# A nanobody against a redoxin domain-containing protein

The surface that the binder covers is built from strands, loops and helices of a redoxin domain-containing protein from an Eisenbacteria bacterium. It mixes nonpolar side chains with charged and polar groups. The binder is a nanobody, numbered sequentially along its chain, and its starting form has no reliable modelled placement. All structures and effects described here come from computation, not experiment.

Target: MKRLDGWRAPALLALLAMASIGAGPRAPTITASRWFNSVPLTADKLQGKVRLVEFWAFECINCARTIPAMRALHERFAGPDVVVIGVHTPELKAERDPLKVAEAIKKYEIRYPVAIDNDHSIWRAFDNRYWPALYVVDRHGVVRHVHEGELHQGTPEWDALLDLVDRLRREPA

Starting binder: QVQLVESGGGLVQAEGSLRLSCLVSGDFYNALTMGWYRQAPGKQREFVARIDSLGIINYADSVRGRFTISKDNSKKTLYLQMGSLQPEDTAVYYCRLGLLRSYWGQGTQVTVSS

The two are predicted to dock like this:
């Protein structure tokens, strides 16, 4: 009992604390009054899932150029282990209109869930600064990667992102 | 709060070497691109090197082959190994967190004597 009791309990607690301190920040809760393509995705529905959270606005040209890559991520990964979420945060006054957001979702054939962030509360919670930005969140809610700016299939950044998501969904829940 | 603290600067002879360190505290240090920039007196701040959270590295042409960027996530530390230093490398060196974000350290002076 001497080495087991004193040694293992403190070591396990220290390892968990060090892993939490050494890891990236935890993603904030996504709370939105309106969702497209989904029921509200509450924390319990997201628990244990890898989350690909992308900030966009429908008049943003760099966002539009990123949508094909976001659709490809959804088609490739969405399922029991991975969810793709668009956060529509307006830059322009016209982008606050949910009917125009719905039109853009249809136009771009976006099938993944989209949360409306008209008050910028999700944007501020993530401390986001740019359109577009993609946050890769692991199964424990830790932000593991942020892709700033346009994302394009077939680039080195794209290939590394695919590999990361595959690794993250294999990590224990 | 994100804080970046550079160290390892100093005076070195031409052709010498230095290793700069940047200790990062706070959020996102493992998830964002990290980089080094430098500013010589009377000049604009210029890009030196960057590494993203996926290990993709870029260098300015002026330092390629002489400088090596790396990081140690367990120590929350970004490094710049500088070799074959020349007087034109004299500058204040700044650590940056984020490609488009502007989290900066206070800088560390590197002076290369002829």
């Amino acid at each position: 009992m001497k080495r087991l009791d004193g040694w293992r309990a403190p070591a396990l607690l220290a390892l968990l604390a060090m892993a939490s301190i050494g890891a990236g920040p935890r993603a904030p809760t996504i709370t939105a009054s309106r969702w497209f393509n989904s029921v509200p995705l509450t924390a319990d529905k997201l628990q244990g899932k890898v989350r690909l959270v992308e900030f966009w606005a429908f008049e943003c040209i760099n966002c539009a150029r990123t949508i094909p890559a976001m659709r490809a991520l959804h088609e490739r990964f969405a399922g029991p282990d991975v969810v793709v979420i668009g956060v529509h945060t307006p830059e322009l006054k016209a982008e606050r209109d949910p009917l125009k957001v719905a039109e853009a979702i249809k136009k771009y054939e976006i099938r993944y869930p989209v949360a409306i962030d008209n008050d910028h509360s999700i944007w501020r919670a993530f401390d986001n600064r740019y359109w577009p930005a993609l946050y890769v969140v692991d199964r424990h809610g830790v932000v593991r990667h942020v892709h700033e700016g346009e994302l394009h299939q077939g680039t080195p950044e794209w290939d590394a992102l695919l590999d990361l998501v595959d690794r993250l969904r294999r990590e224990p829940a | 709060q994100v804080q970046l603290v550079e160290s390892g600067g100093g005076l070195v002879q031409a052709e010498g070497s230095l290793r700069l360190s940047c200790l990062v505290s706070g959020d996102f240090y493992n998830a964002l691109t990290m980089g080094w920039y430098r500013q010589a007196p009377g000049k604009q701040r210029e890009f030196v090197a960057r590494i993203d959270s996926l290990g993709i590295i870029n260098y300015a042409d002026s330092v390629r082959g002489r400088f090596t960027i790396s990081k140690d996530n367990s120590k929350k530390t970004l490094y710049l190994q500088m070799g074959s230093l020349q007087p034109e490398d004299t500058a204040v060196y700044y650590c940056r967190l984020g490609l488009l974000r502007s989290y900066w350290g206070q800088g560390t002076q590197v002076t290369v004597s002829s």

Every mutation is in the binder, and each variant is made from, and compared with, the running best.

## 1. F28->W

Predicted affinity for the F28->W variant goes up sharply. The complex now takes on a defined arrangement, with the binder's W28, in CDR1, resting against target P25, Y135 and V146. Tryptophan offers a broader ring surface than phenylalanine, and probably anchors the loop by spanning these largely nonpolar side chains. This variant becomes the running best.

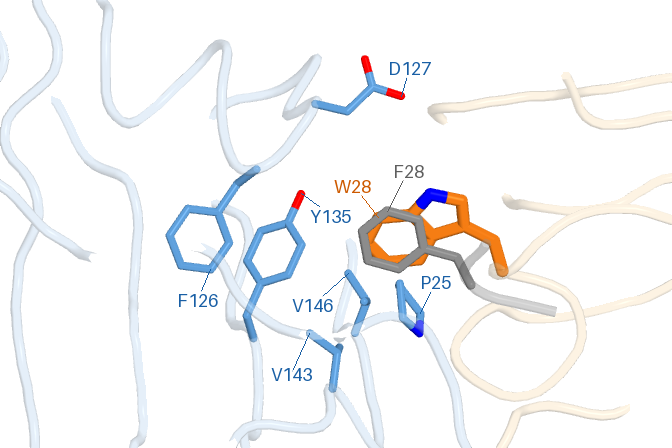
F28->W near target P25, Y135 and V146, with the old side chain in gray, the new one in orange and target residues in blue. In every panel, a dashed line is a polar contact in that particular model; a bond that most other predictions lack is treated as absent in the text.

## 2. L32->F + L100->F

The L32->F + L100->F variant is expected to lose much of its affinity for the target. In CDR1, F32 keeps the leucine's contact with target V146 and also reaches E148. In CDR3, F100 still lies against target Y130 and E148, but the backbone hydrogen bonds that L100 makes to them disappear, and the binder shifts. The added bulk may displace the loops, though neither ring can be blamed alone. The pair is discarded.

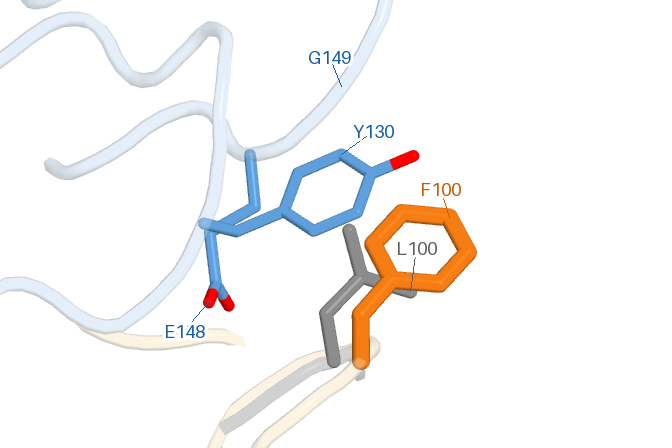
L100->F beside target Y130, E148 and G149.

## 3. A31->W + L100->N

The binder with A31->W + L100->N is a far weaker predicted hit than the running best, and has no dependable placement. In the running best, A31 of CDR1 touches target V143 and forms a backbone-to-backbone hydrogen bond with V146. So close an approach may leave no room for tryptophan. Asparagine, meanwhile, gives up the nonpolar surface that L100 presents to target Y130. Neither mutation is kept.

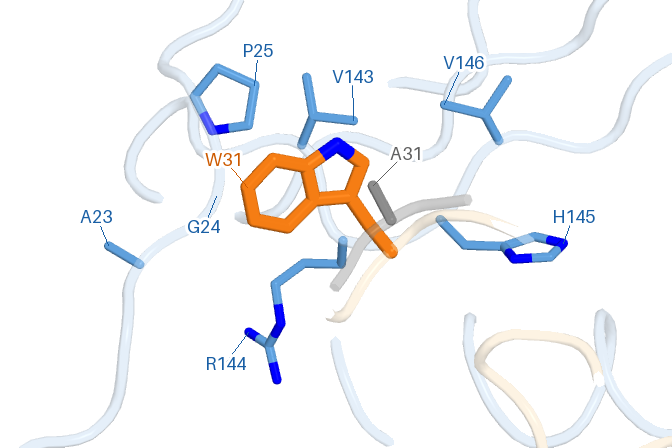
A31->W near target V143, R144, H145 and V146.

## 4. L54->Y + L99->I

If you make L54->Y + L99->I in this binder, predicted binding goes down steeply. L54 in CDR2 sits against target H145, A160 and L164; tyrosine keeps these, adds L161 and forms a hydrogen bond to H145. In CDR3, I99 retains the backbone hydrogen bond to target E148 but not the leucine's packing against it. Binder I56 also leaves target A160, and binder R101 loses its bond to the backbone of target F126. Local gains seem to be outweighed by losses across the interface, and the running best stands.

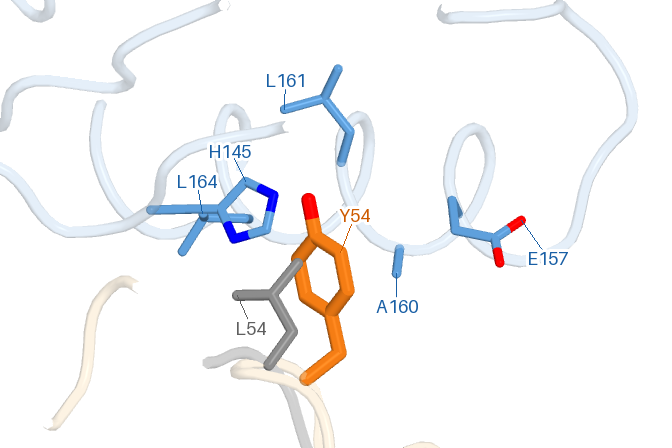
L54->Y among target H145, A160, L161 and L164.

## 5. D27->E + L100->D

Bottom line on D27->E + L100->D: poorer predicted binding. In CDR1, E27 touches target P25 just as aspartate does. D100 stays against target Y130, but loses the packing on E148 and the backbone hydrogen bonds to these residues. Repulsion between the new carboxylate and E148 is a plausible cause. Elsewhere, binder W28 gains target V143 while binder I56 loses target P156. The variant is set aside.

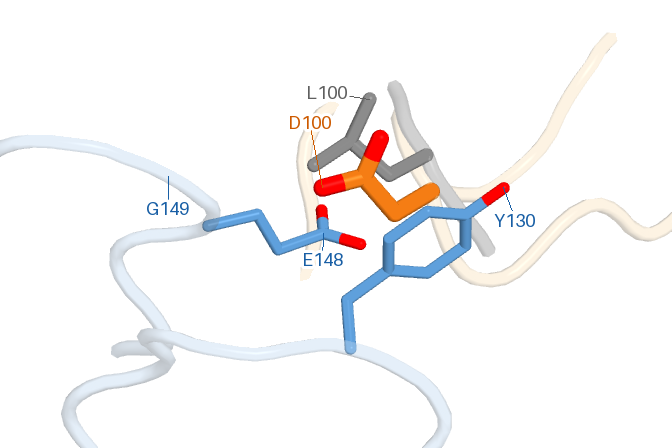
L100->D beside target Y130 and E148.

## 6. L99->P + L100->F

For L99->P + L100->F, the computed consequence is that binding worsens greatly. Proline has no backbone NH and restricts the shape of a loop, which may explain why CDR3 rearranges. P99 leaves target E148 for V146, while F100 moves to target P25, P28 and F126. Binder R101 loses its hydrogen bonds with target F126 and E148, and binder D27 leaves target P25. New contacts from binder D52 and S53, to target H145 and R144 respectively, do not appear to compensate. The pair is dropped.

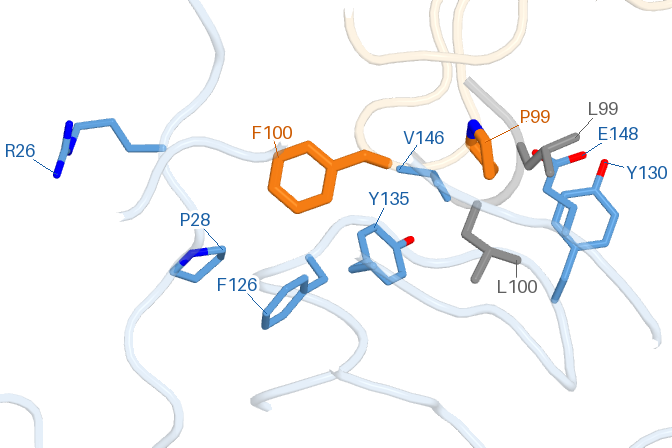
L99->P + L100->F near target P28, F126, V146 and E148, with the old binder laid onto the new pose.

## 7. D27->G + Y29->S

Predicted affinity for the D27->G + Y29->S variant goes down sharply, and no convincing complex emerges. Glycine removes the side chain with which binder D27 meets target P25. Binder Y29 has no persistent target contact, so any role it plays is presumably indirect. Together, the smaller residues may loosen CDR1 on either side of W28. The running best is unchanged.

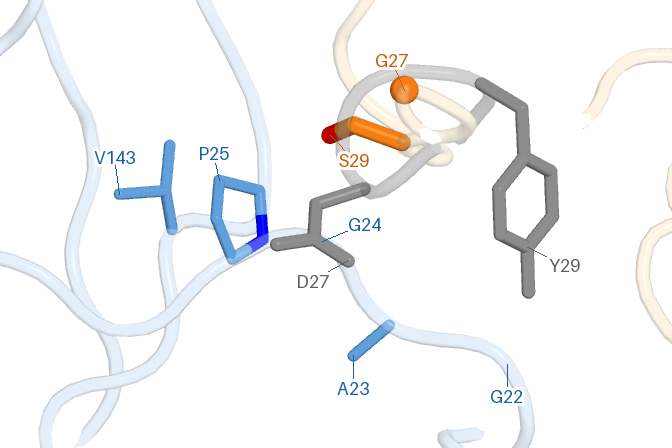
D27->G + Y29->S near target A23, G24 and P25, with the variant laid onto the earlier design's pose.

## 8. Y103->H

The Y103->H variant is expected to keep roughly the affinity of the running best. Y103, at the end of CDR3, only grazes target D127 and R129, and histidine grazes R129 alone. Exchanging one polar ring for another at the rim seems to matter little. Tyrosine is retained.

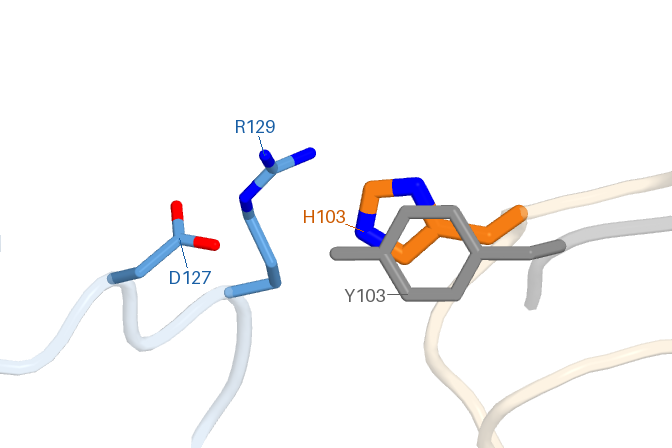
Y103->H beside target D127 and R129.

## 9. N30->K + L32->P

The binder with N30->K + L32->P is a much weaker predicted hit than the running best. Its placement is too uncertain to assign new contacts. The mutations remove N30, which touches target G22 and hydrogen-bonds to its backbone, and L32, which rests on target V146. Proline could also distort CDR1 next to the backbone pairing made by A31. Neither change is carried forward.

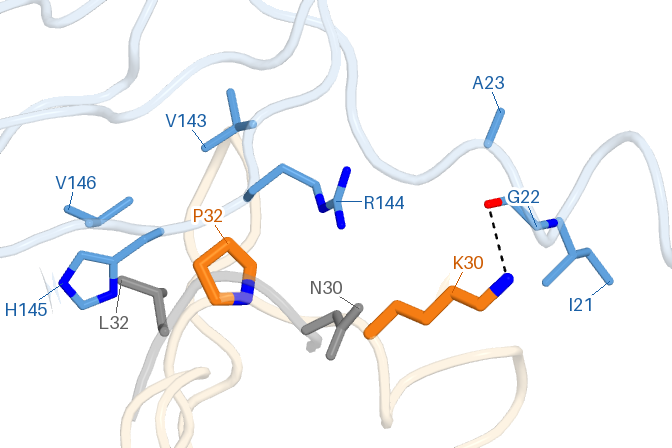
N30->K + L32->P near target G22, A23 and V146.

## 10. A31->H + S53->R

If you make A31->H + S53->R, modelled binding falls a long way, leaving no settled arrangement. In CDR2, a long, charged arginine replaces the serine that hydrogen-bonds to target H145. Histidine puts a ring where binder A31 approaches target V143 and V146. As with tryptophan at position 31, crowding is a reasonable inference, although each comes with a second mutation. The variant is discarded.

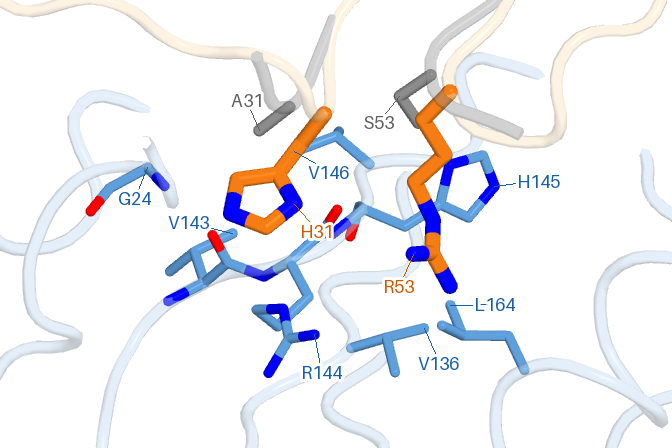
A31->H + S53->R near target V143, H145 and V146, with the variant laid onto the earlier design's pose.

## 11. R101->T + S102->Y

Bottom line on R101->T + S102->Y: much poorer predicted binding. R101 in CDR3 lies along target D127 and R129, and hydrogen-bonds to Y135 and to the backbone of F126 and D127. Threonine is too short to reproduce this network, keeping only the R129 contact and the backbone bond to target E148. Binder position 102 makes no lasting contact as serine or tyrosine, so losing arginine is the likelier cause. Both original residues stay.

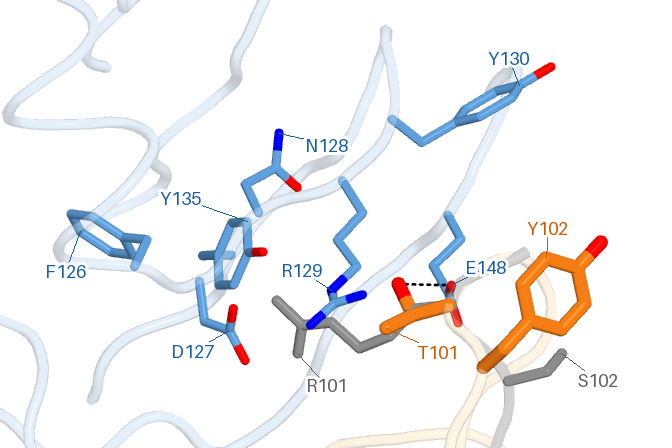
R101->T + S102->Y near target F126, D127, R129, Y135 and E148.

## 12. Y29->K + L54->R

For Y29->K + L54->R, the computed consequence is that binding worsens severely, with no trustworthy placement. Arginine brings a charge to the site where binder L54 meets target H145 and the nonpolar A160 and L164, probably a poor match. Lysine could separately disturb CDR1, although binder Y29 has no regular target partner. The pair is not adopted.

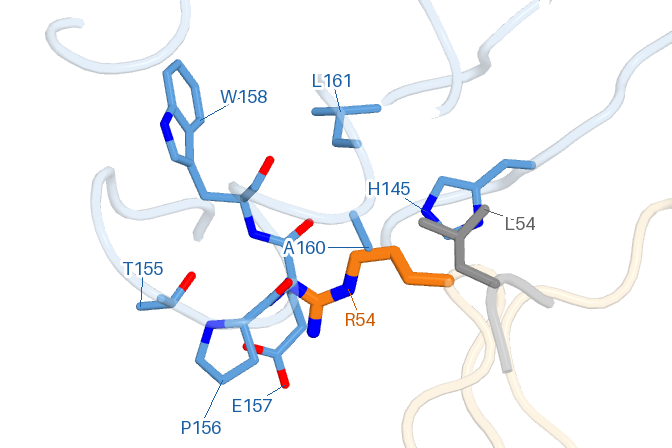
L54->R near target H145, A160 and L161, with the variant laid onto the earlier design's pose.

## 13. L99->G + L100->F

Predicted affinity for the L99->G + L100->F variant goes down markedly. Glycine preserves the backbone hydrogen bond to target E148 but has no side chain to pack there. F100 keeps the contacts with target Y130 and E148, apart from the backbone bond to Y130. The binder shifts: its I56 leaves target P156 and A160, and its R101 loses the bond to target Y135. All the replacements at position 99 give up packing on E148, suggesting that leucine helps seat CDR3. The running best stands.

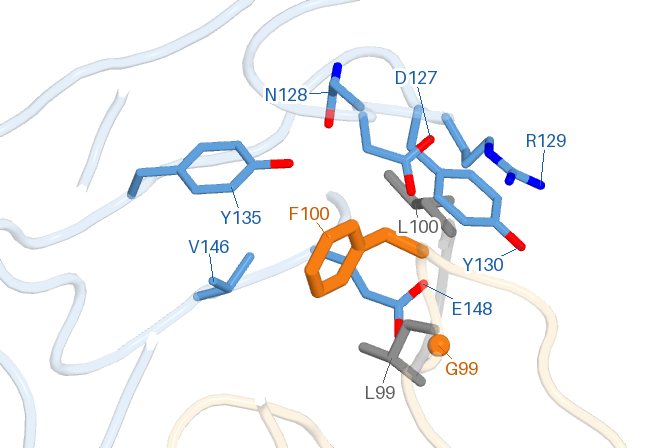
L99->G + L100->F near target Y130, Y135 and E148, with the old binder laid onto the new pose.

## 14. D52->N + L100->F

The D52->N + L100->F variant is expected to gain affinity for the target. In CDR2, D52 just brushes target E157, while N52 brushes H145 as well. Removing a negative charge near that glutamate may relieve repulsion. F100 lies against target Y130 and E148 without the leucine's backbone hydrogen bonds, so the contacts alone do not explain the gain. Phenylalanine is evidently tolerated here, and its earlier losses may owe more to the accompanying mutations. This variant becomes the running best.

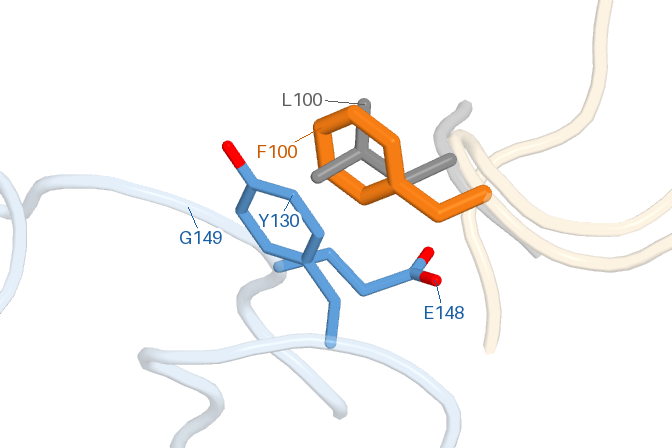
L100->F beside target Y130, E148 and G149.

## 15. N30->Y + N52->S

The binder with N30->Y + N52->S is a stronger predicted hit than the running best. N30 by now only skims target A23 and R144, whereas Y30 settles against A23 and G24, small residues that leave the loop accessible to a flat ring. S52 gives up the asparagine's faint contacts and remains uncharged. Binder A31 gains target H145, and binder I56 loses target A160. The tyrosine's packing is a plausible source of the gain, but is not tested alone. Both mutations are kept.

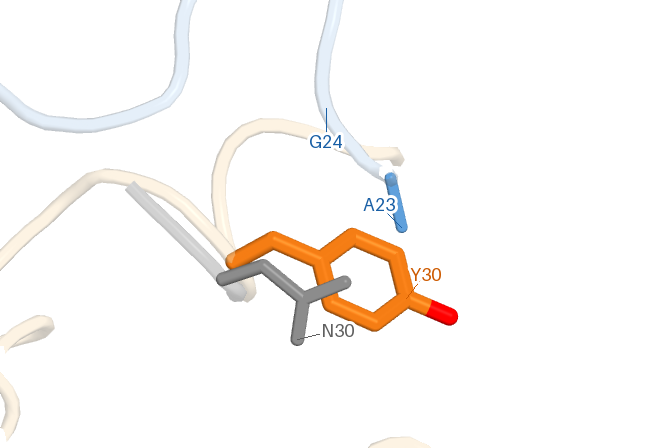
N30->Y beside target A23 and G24.

## The final design and what the target wants

The best design overall carries F28->W, N30->Y, D52->S (by way of asparagine) and L100->F. Its interface is modelled with confidence, and its predicted binding is far better than that of the starting binder.

Final binder: QVQLVESGGGLVQAEGSLRLSCLVSGDWYYALTMGWYRQAPGKQREFVARISSLGIINYADSVRGRFTISKDNSKKTLYLQMGSLQPEDTAVYYCRLGLFRSYWGQGTQVTVSS

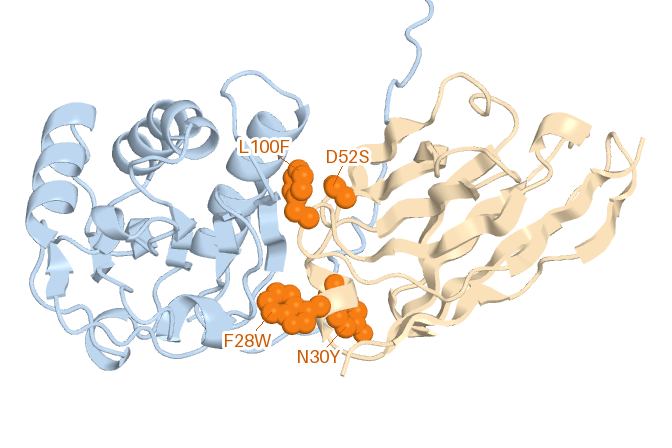
The whole final complex, with the target in pale blue, the binder in pale orange and side chains that differ from the start as orange spheres.

In CDR1, the predictions favor tryptophan at 28 against target P25, Y135 and V146, the only gain traced to a single mutation. Around it they favor D27 and an aromatic Y30 along the target's A23 to P25 loop, a small A31 whose backbone pairs with target V146, and L32 against that same valine.

In CDR2, they favor an uncharged residue at 52, a small polar S53 bonding to target H145, and aliphatic L54 and I56 against the helix that runs from target P156 to L164.

In CDR3, they favor L99 and a hydrophobic residue at 100, both holding target E148 through packing and backbone hydrogen bonds. The long R101 reaches target F126 and Y135, and in the final model forms a salt bridge with D127. Binder Y103 also ends up hydrogen-bonded to D127, though histidine does about as well when tried earlier.

The changes to avoid, all judged from paired mutations, are bulk at 31, proline at 32 or 99, arginine at 53 or 54, a small polar or acidic residue at 100, and the loss of Y29, L99 or R101.